# Interface mutations in an antibody Fv directed at a DUF4265 protein

The target was a DUF4265 domain-containing protein from Comamonadaceae.

Target sequence: MTTFVRLSELLDAFEWVSAVGPFENNAYVSRETGKIWLVSDLDDSGDEPPADVDDDSLYLAVPSKNELDLGRSLALEFTEEHVPARSVEVRGFFGRPGAYGKFKSLLDAIGMLDTWHAYESNGIEQALRAWADQNGIQFTAEPP

Starting Fv, with heavy (HC) and light (LC) chains each numbered sequentially: VH: QVQLQQSGPDVVRPGVSVKISCKGSGYTDEHRFLHWVKQSHAKSLEWIGVIVMGAGFAKYNQKFKGKAAITVDKSSSTAYLELARLTSEDSAIYYCASFPRLTGDSYWGQGTSVTVSS VL: DIVLTQSPATLSVTPGDSVSLSCRASQTLDDQFHWYQQKSHESPRLLIKYISILHSGIPSRFSGSGSGTDFTLSINSVETEDFGMYFCQQAESYPLTFGAGTKLELK

Structure prediction before any mutation:
């Protein structure tokens, strides 16, 4: 069975599930309809999701940034590819609070921050397209 | 280029509701998460909540549950903040805004003044 | 909720002075910390994102620093157009929160 989804809506769901916070954010794609449900741990937000939203025979859980290795691993890959002379320094940031702040500050100081943002954006889209293919998702065209 | 245009000021009586609009134009990526912020006169900014524009899902600051309702009309890229059972404590300027997250930037609407007058 | 405590509440300065504004978070933050400026009768605007990165179009006399729980906005050689309110914001966890603001005003 093929599920049809808009890429823009999947990207919104990905950003939702990847948000840092005290509560877990989750998102689910209906295998039948392609509708995306955004949920969080109970803090009384929004509409109630379907009662069976955690049934993985009916819904696909949208992966987070960490589940797709788009955090530390992507930052290290970028550094190896674009600024290899700083790889040891960048590895030293991770494993402590403030790692991404130090990473972005370093890139900004050497004029590479915009390049990183483009790299990250492309990496996210590529990873989500690969995940979608593995799960029988095809993307619909956006209407004009 | 990116603009968030809000509806004009409202003067209302206590106990009624008000609905503020925020219409986006320009870049679509920066509008994916649209926030509402309250600024009381001479006071700090308070985050009301966020709506995911593509999905229409809203998350609220617990402080504003039961007071605020955030919705979207996807076809017009317009978000709404409805405030219920208004009291004088609801008199404030209300902003829609986007904030930096992942790769996003920040844009703010011009603000909508709500005055609750007895 | 993460509480942001700004100090001082008011800074009275003469143009040309250099100043520092403080923001302290009740919990450790990584990079989701931003500074906004609000001039009289205007909406807030982003000054500095991710602690220390100057937003496009913001003059280089503004800078941000800090880590963990202690953050600073610095303005070297204040100009007359800099008077107004300055707010810090954390977007590390929900609910998003702002500091109470520091008013920068003419002495």
């Amino acid at each position: 069975m093929t599920t049809f989804v808009r890429l823009s809506e999947l990207l919104d769901a990905f950003e939702w599930v990847s948000a840092v916070g005290p509560f877990e954010n989750n998102a689910y794609v209906s295998r039948e309809t392609g509708k995306i449900w955004l949920v969080s741990d109970l803090d009384d937000s929004g509409d109630e999701p379907p009662a069976d939203v955690d049934d993985d025979s009916l819904y696909l859980a949208v992966p987070s940034k960490n589940e797709l290795d788009l955090g530390r691993s992507l930052a290290l890959e970028f550094t190896e590819e674009h600024v290899p002379a700083r790889s040891v320094e960048v590895r030293g940031f991770f494993g402590r609070p403030g790692a991404y702040g130090k990473f972005k500050s370093l890139l900004d100081a050497i004029g590479m921050l915009d390049t990183w943002h483009a790299y990250e954006s492309n990496g996210i889209e590529q990873a989500l397209r690969a995940w979608a293919d593995q799960n029988g998702i095809q993307f619909t065209a956006e209407p004009p | 280029q990116v603009q968030l245009q809000q509806s004009g000021p409202d003067v209302v009586r206590p106990g009624v509701s008000v609905k503020i609009s925020c219409k986006g134009s320009g870049y679509t990526d920066e509008h994916r998460f649209l926030h509402w912020v309250k600024q009381s006169h001479a006071k700090s900014l308070e985050w009301i909540g966020v709506i995911v524009m593509g999905a229409g899902f809203a998350k609220y600051n617990q402080k504003f549950k039961g007071k605020a309702a955030i919705t979207v009309d996807k076809s017009s890229s317009t978000a709404y903040l409805e405030l219920a059972r208004l009291t004088s404590e609801d008199s404030a300027i209300y902003y829609c805004a986007s904030f930096p997250r992942l790769t996003g930037d920040s844009y703010w609407g011009q603000g909508t003044s709500v005055t609750v007058s007895s | 909720d993460i509480v942001l405590t700004q100090s001082p509440a008011t800074l009275s300065v003469t143009p040309g002075d250099s100043v520092s504004l403080s923001c302290r978070a009740s919990q450790t933050l990584d990079d989701q910390f931003h500074w906004y400026q609000q001039k009289s009768h205007e909406s807030p605007r982003l000054l500095i994102k991710y602690i220390s990165i100057l937003h496009s179009g913001i003059p280089s006399r503004f800078s941000g620093s800090g880590s963990g729980t202690d953050f600073t906005l610095s303005i070297n050689s204040v100009e007359t157009e800099d008077f107004g309110m300055y707010f810090c914001q954390q977007a590390e966890s929900y609910p998003l929160t702002f500091g109470a603001g520091t008013k920068l005003e003419l002495k």

All structures and effects described here were predicted by computation, and none was measured.

(1) Applied to the starting design, LC D31S was predicted to disfavor binding strongly. In CDR-L1, D31 had rested against target Y100 and formed a salt bridge with target K104. Serine kept no stable contact, and neighbouring LC T28 and D30 lost their packing on target P97 and G98. The carboxylate therefore seemed to help anchor the whole loop.

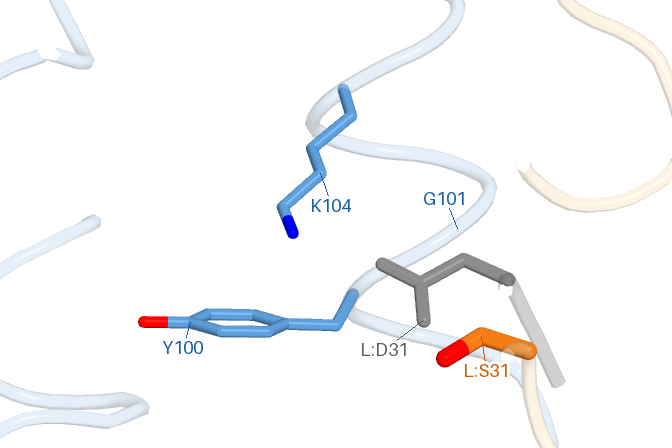
LC D31S beside target Y100, G101 and K104, with the old side chain in gray, the new one in orange and target residues in blue. Here and below, any dashes link polar atoms that lie close in one sampled model; the discussion ignores those that don't recur across predictions.

(2) HC F57Y was predicted to leave the Fv about as good a binder as the starting design, and was not retained. Tyrosine preserved the packing of this CDR-H2 position on target W16 and L38, reached V39 and S40, and hydrogen-bonded to the S40 backbone. The cost of desolvating its hydroxyl may have offset these gains.

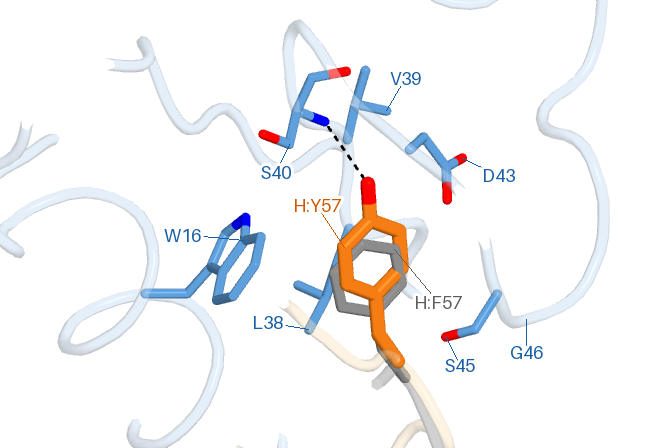
HC F57Y beside target W16, L38, V39 and S40.

(3) Following HC R32Y, predicted affinity fell far below that of the starting design. The CDR-H1 arginine had formed salt bridges with D12 and E15 on an acidic target helix, which a neutral tyrosine could not replace. That loss was a likely cause, although the variant could not be positioned with confidence.

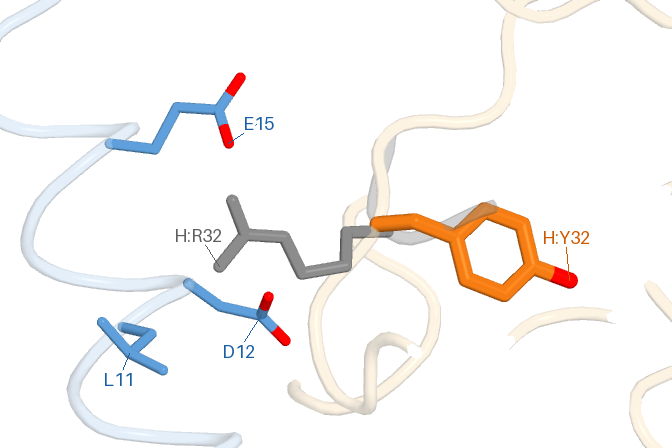
HC R32Y laid onto the earlier design's pose, beside target L11, D12 and E15.

(4) Together, HC F57K and HC D105L favored binding in the prediction, and this variant became the best design so far. HC K57 still lay against target W16 and L38, but added a salt bridge to D43 and a hydrogen bond to the S45 backbone. Elsewhere, HC V52 gained contact with target W16, and LC Y94 with target V20. Position 105, in CDR-H3, had no stable contact before or after. Lysine appeared well suited to a hydrophobic patch edged by an acidic loop, but the effects of the two mutations were not separated.

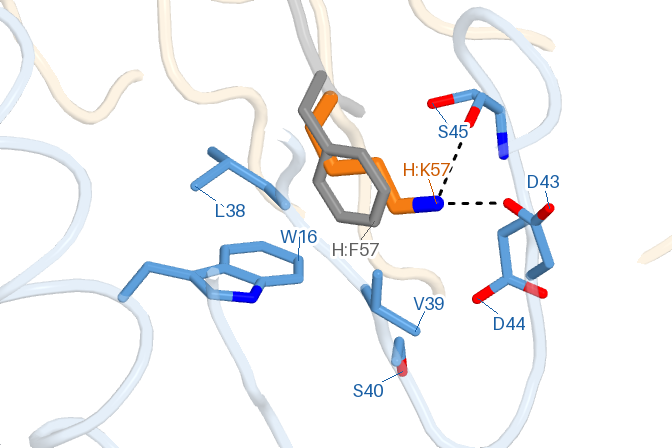
HC F57K beside target W16, L38, D43 and S45.

(5) Against the best design so far, LC E92R was predicted to give a far poorer binder. The CDR-L3 glutamate had only grazed target A19, and the variant had no reliable placement, so contacts did not explain the result. The reversed charge or added bulk may have been responsible.

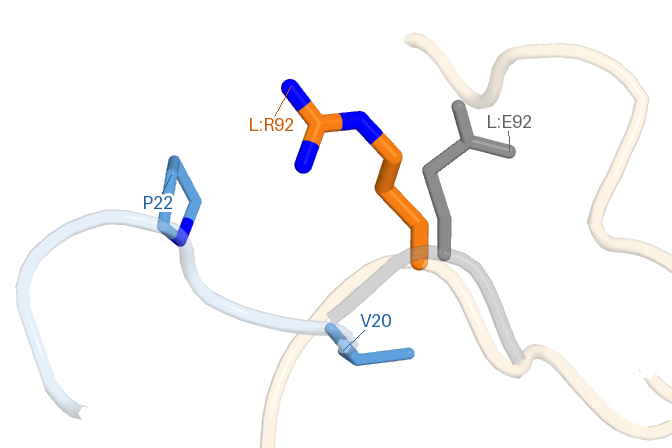
LC E92R beside target V20 and P22.

(6) With HC G54Y and HC K57S, both in CDR-H2, modelled affinity decreased sharply. Tyrosine packed against target E9 and D12, where glycine had scarcely reached D12. Serine kept contact with target L38 but gave up W16, the D43 salt bridge and the S45 hydrogen bond, and LC Y94 lost target V20. Shortening HC K57 was plausibly costly, though the tyrosine may also have contributed.

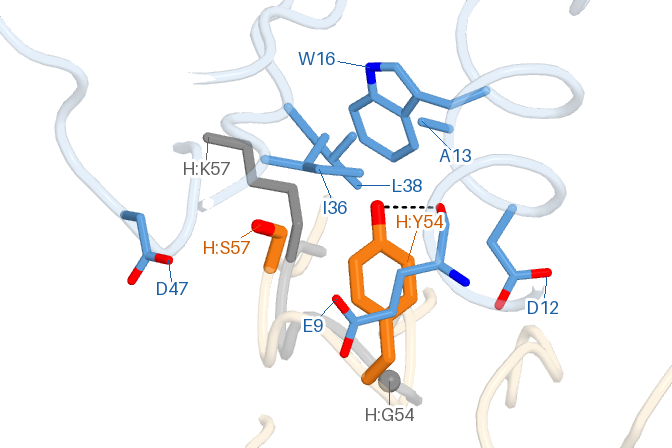
HC G54Y and HC K57S beside target E9, D12, W16 and L38.

(7) The pair HC F33L and LC D31K was computed to disfavor binding heavily. HC F33, in CDR-H1, had lain against target E15 and W16, while LC D31 had paired with target K104. The new contacts were uncertain. Repulsion between the two lysines would agree with the need for an acid suggested by variant 1, but removing the aromatic ring could also have mattered.

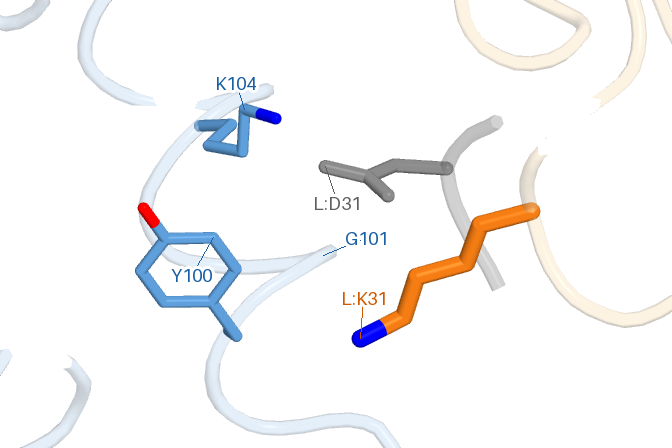
LC D31K beside target Y100, G101 and K104.

(8) HC R32N with LC Y94G was predicted to leave the Fv a much poorer binder. Asparagine lacked the charge and reach with which HC R32 had engaged target D12 and E15, and glycine removed the CDR-L3 ring that had touched target V20. No dependable arrangement of the complex emerged, and either loss might have been responsible.

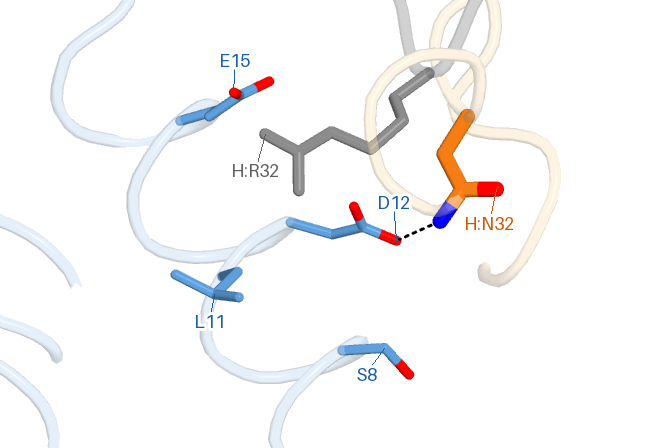
HC R32N beside target S8, L11, D12 and E15.

(9) After LC L29T, computed affinity decreased relative to the best design so far. The leucine had only brushed target G98, and threonine made no lasting contact. On the other chain, HC L102 lost its packing on target I124. The leucine may have supported CDR-L1 from within, a role that a smaller, polar residue would fill less well.

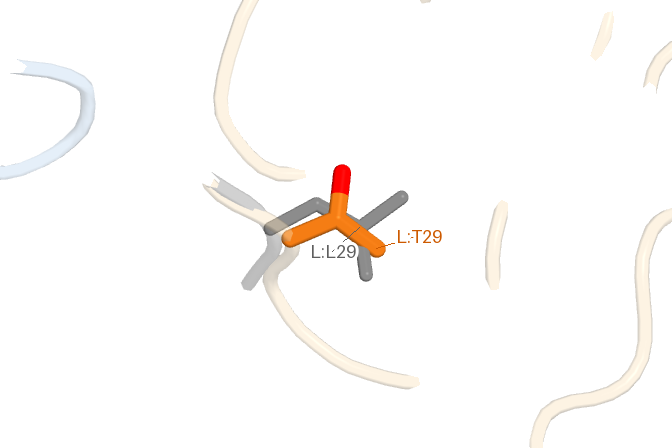
LC L29T, with no target residue near enough to be drawn.

(10) Introduced together into CDR-H3, HC R101N and HC T103Y strongly disfavored predicted binding. The arginine had packed against target E15 and formed a salt bridge with it, whereas asparagine hardly reached it. Tyrosine exchanged a marginal contact with target H117 for packing and a backbone hydrogen bond at V20. HC K57 gained packing on target D43, but HC L102 lost its hold on target H117 and I124. The new contacts apparently did not compensate for those the loop had surrendered.

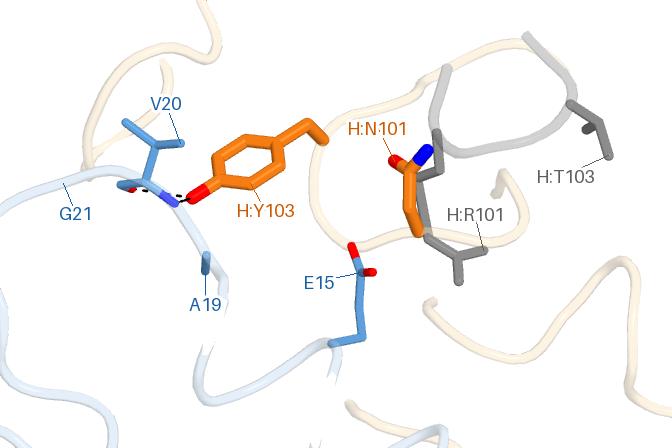
HC R101N and HC T103Y beside target E15, A19 and V20, with the old binder laid onto the new pose.

(11) HC E30D with HC P100L was predicted to yield a far weaker binder. Neither original residue had contacted the target consistently, and the variant's placement was uncertain, so contacts offered no explanation. One possibility was that the proline had held CDR-H3 in a useful shape.

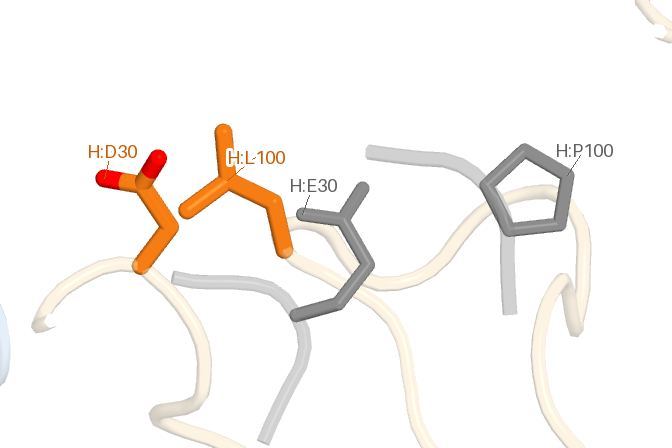
HC E30D and HC P100L laid onto the earlier design's pose, with no target residue near enough to be drawn.

(12) Following HC L102R, predicted affinity increased, and the variant became the best design so far. Arginine preserved the leucine's backbone hydrogen bond to target H117 and its packing on E120 and I124, while adding salt bridges to E15 and E120. HC R32 also gained packing on target L11, and HC K57 on target D43. These gains seemingly outweighed two close approaches of like charges, HC R102 to target K65 and HC D29 to target E15.

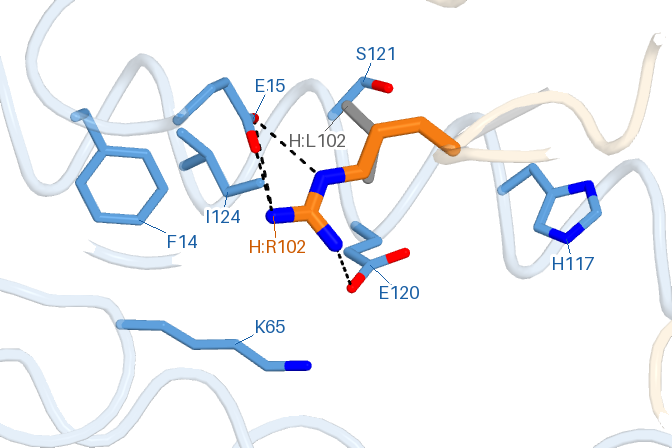
HC L102R beside target E15, K65, H117, E120 and I124.

(13) Applied to this new design, HC R32K and HC G54L were predicted to disfavor binding severely. Lysine kept the salt bridge to target D12 but lost the arginine's packing on L11 and E15, and leucine settled against target S8. HC R102 no longer packed on target E120, although it moved clear of target K65, and LC Y94 gained target A19. Charge alone may have been insufficient at HC position 32, but the leucine's share of the loss was unknown.

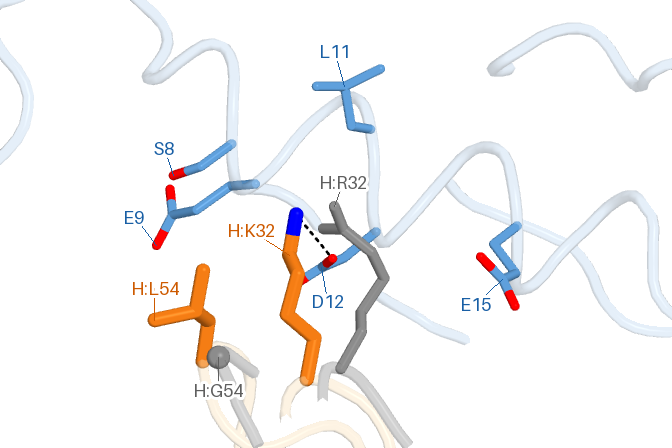
HC R32K and HC G54L beside target S8, L11, D12 and E15.

(14) Against the best design so far, HC K57L with LC D30T gave a much poorer predicted binder. HC K57 had bonded to target D43 and the L38 backbone, neither of which a leucine side chain could do. LC D30 had hydrogen-bonded to the backbone of target A99, Y100 and G101 at the start of a helix, where exposed amides generally suit a carboxylate. Both losses were plausible causes, but the new contacts could not be assigned reliably.

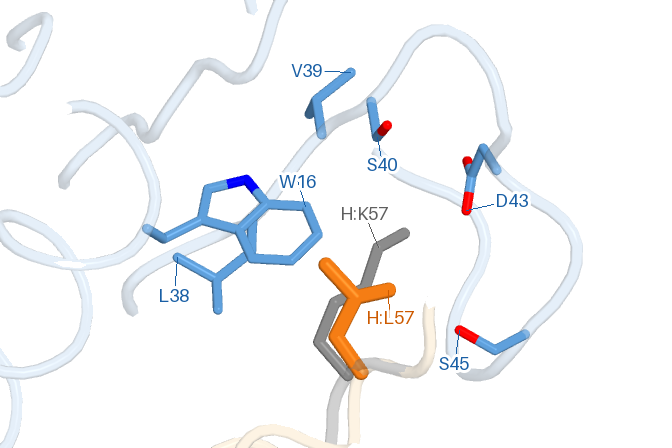
HC K57L beside target W16, L38 and D43.

(15) With HC L34M, modelled affinity was roughly maintained, and the mutation was not carried forward. Neither side chain at this CDR-H1 position engaged the target steadily, so one hydrophobic residue could apparently stand in for the other, even though HC R101 lost its packing on target E15.

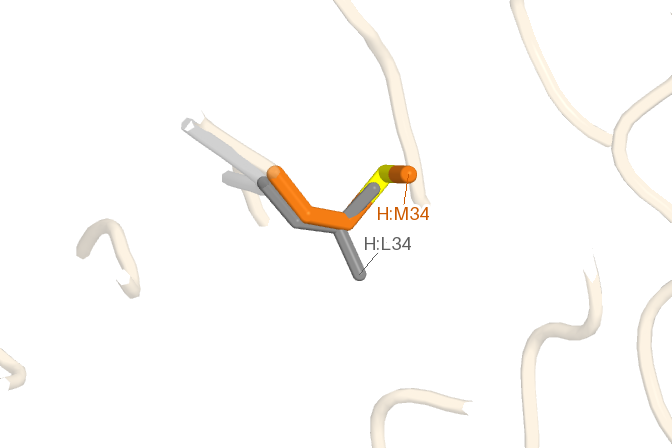
HC L34M, with no target residue near enough to be drawn.

(16) The reversion HC K57F, combined with LC I53L, disfavored binding in the prediction. Phenylalanine still touched target W16, L38 and D43, but without the salt bridge or backbone hydrogen bond. In CDR-L2, leucine retained target K104, S105 and D108 but lost L113. HC T103 gained target H117, while HC K59 lost its hydrogen bond to target N25 and LC D30 its contacts with target G98 and A99. The result fitted a preference for lysine at HC position 57 without isolating it.

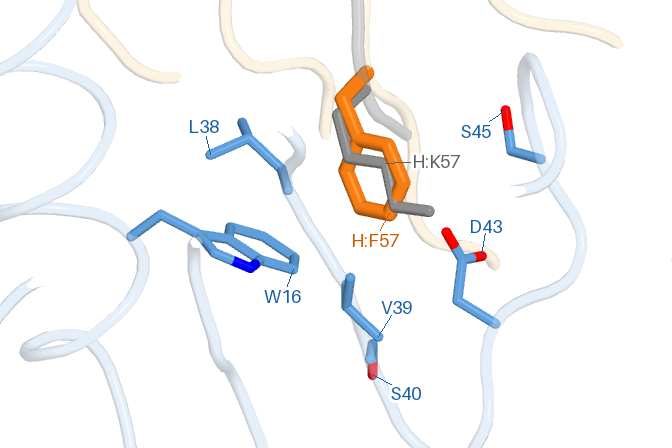
HC K57F beside target W16, L38 and D43.

(17) HC G54R was predicted to make the Fv a better binder, and was retained. Where glycine had scarcely met target D12, arginine packed against S8 and D12 and formed a salt bridge with the latter. LC Y50 gained target H117, and HC D29 no longer sat close to target E15, although HC A55 and K57 lost packing on target L38 and D43, respectively. Since tyrosine and leucine had also added packing here, in much poorer double mutants, the positive charge was probably the useful feature.

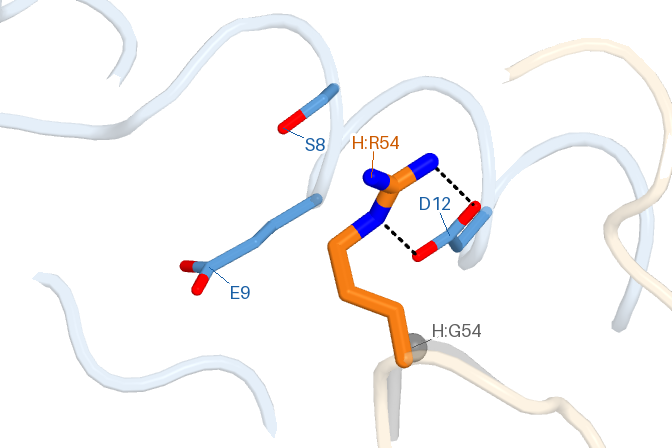
HC G54R beside target S8, E9 and D12.

Variant 17 was the best design overall. It carried HC G54R, F57K, L102R and D105L with an unchanged LC, and was predicted to bind far better than the starting design, through a confidently modelled interface.

Final sequence: VH: QVQLQQSGPDVVRPGVSVKISCKGSGYTDEHRFLHWVKQSHAKSLEWIGVIVMRAGKAKYNQKFKGKAAITVDKSSSTAYLELARLTSEDSAIYYCASFPRRTGLSYWGQGTSVTVSS VL: DIVLTQSPATLSVTPGDSVSLSCRASQTLDDQFHWYQQKSHESPRLLIKYISILHSGIPSRFSGSGSGTDFTLSINSVETEDFGMYFCQQAESYPLTFGAGTKLELK

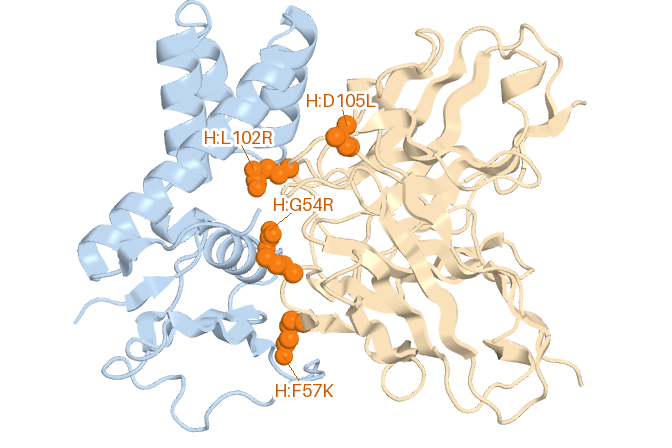
The final complex, with the target in pale blue, the binder in pale orange and side chains that differ from the start as orange spheres.

The predictions chiefly favored long, positively charged HC side chains facing the target's acidic residues. Arginine at HC positions 54 and 102 each improved predicted binding on its own, and in the final complex these residues paired with target D12 and E15, respectively. Arginine also appeared necessary at HC position 32, where every replacement, including lysine, belonged to a far poorer variant. Around target W16 and L38, the favored design offered hydrophobic packing from HC F33 and V52, together with HC K57 and K59, whose amines reached target D44 and E24 in the final complex. The evidence for HC K57, however, came only from paired mutations.

On the LC, the predictions favored the opposite charge, with D31 against target K104 and, less directly tested, D30 against the backbone of target A99 to G101. LC Y50 and I53 supplied packing nearby. The predictions argued against exchanging charged anchors, probably including HC R101, for neutral residues, even when new packing appeared elsewhere. They also argued against treating residues with little target contact, such as LC L29 and E92, as free to change.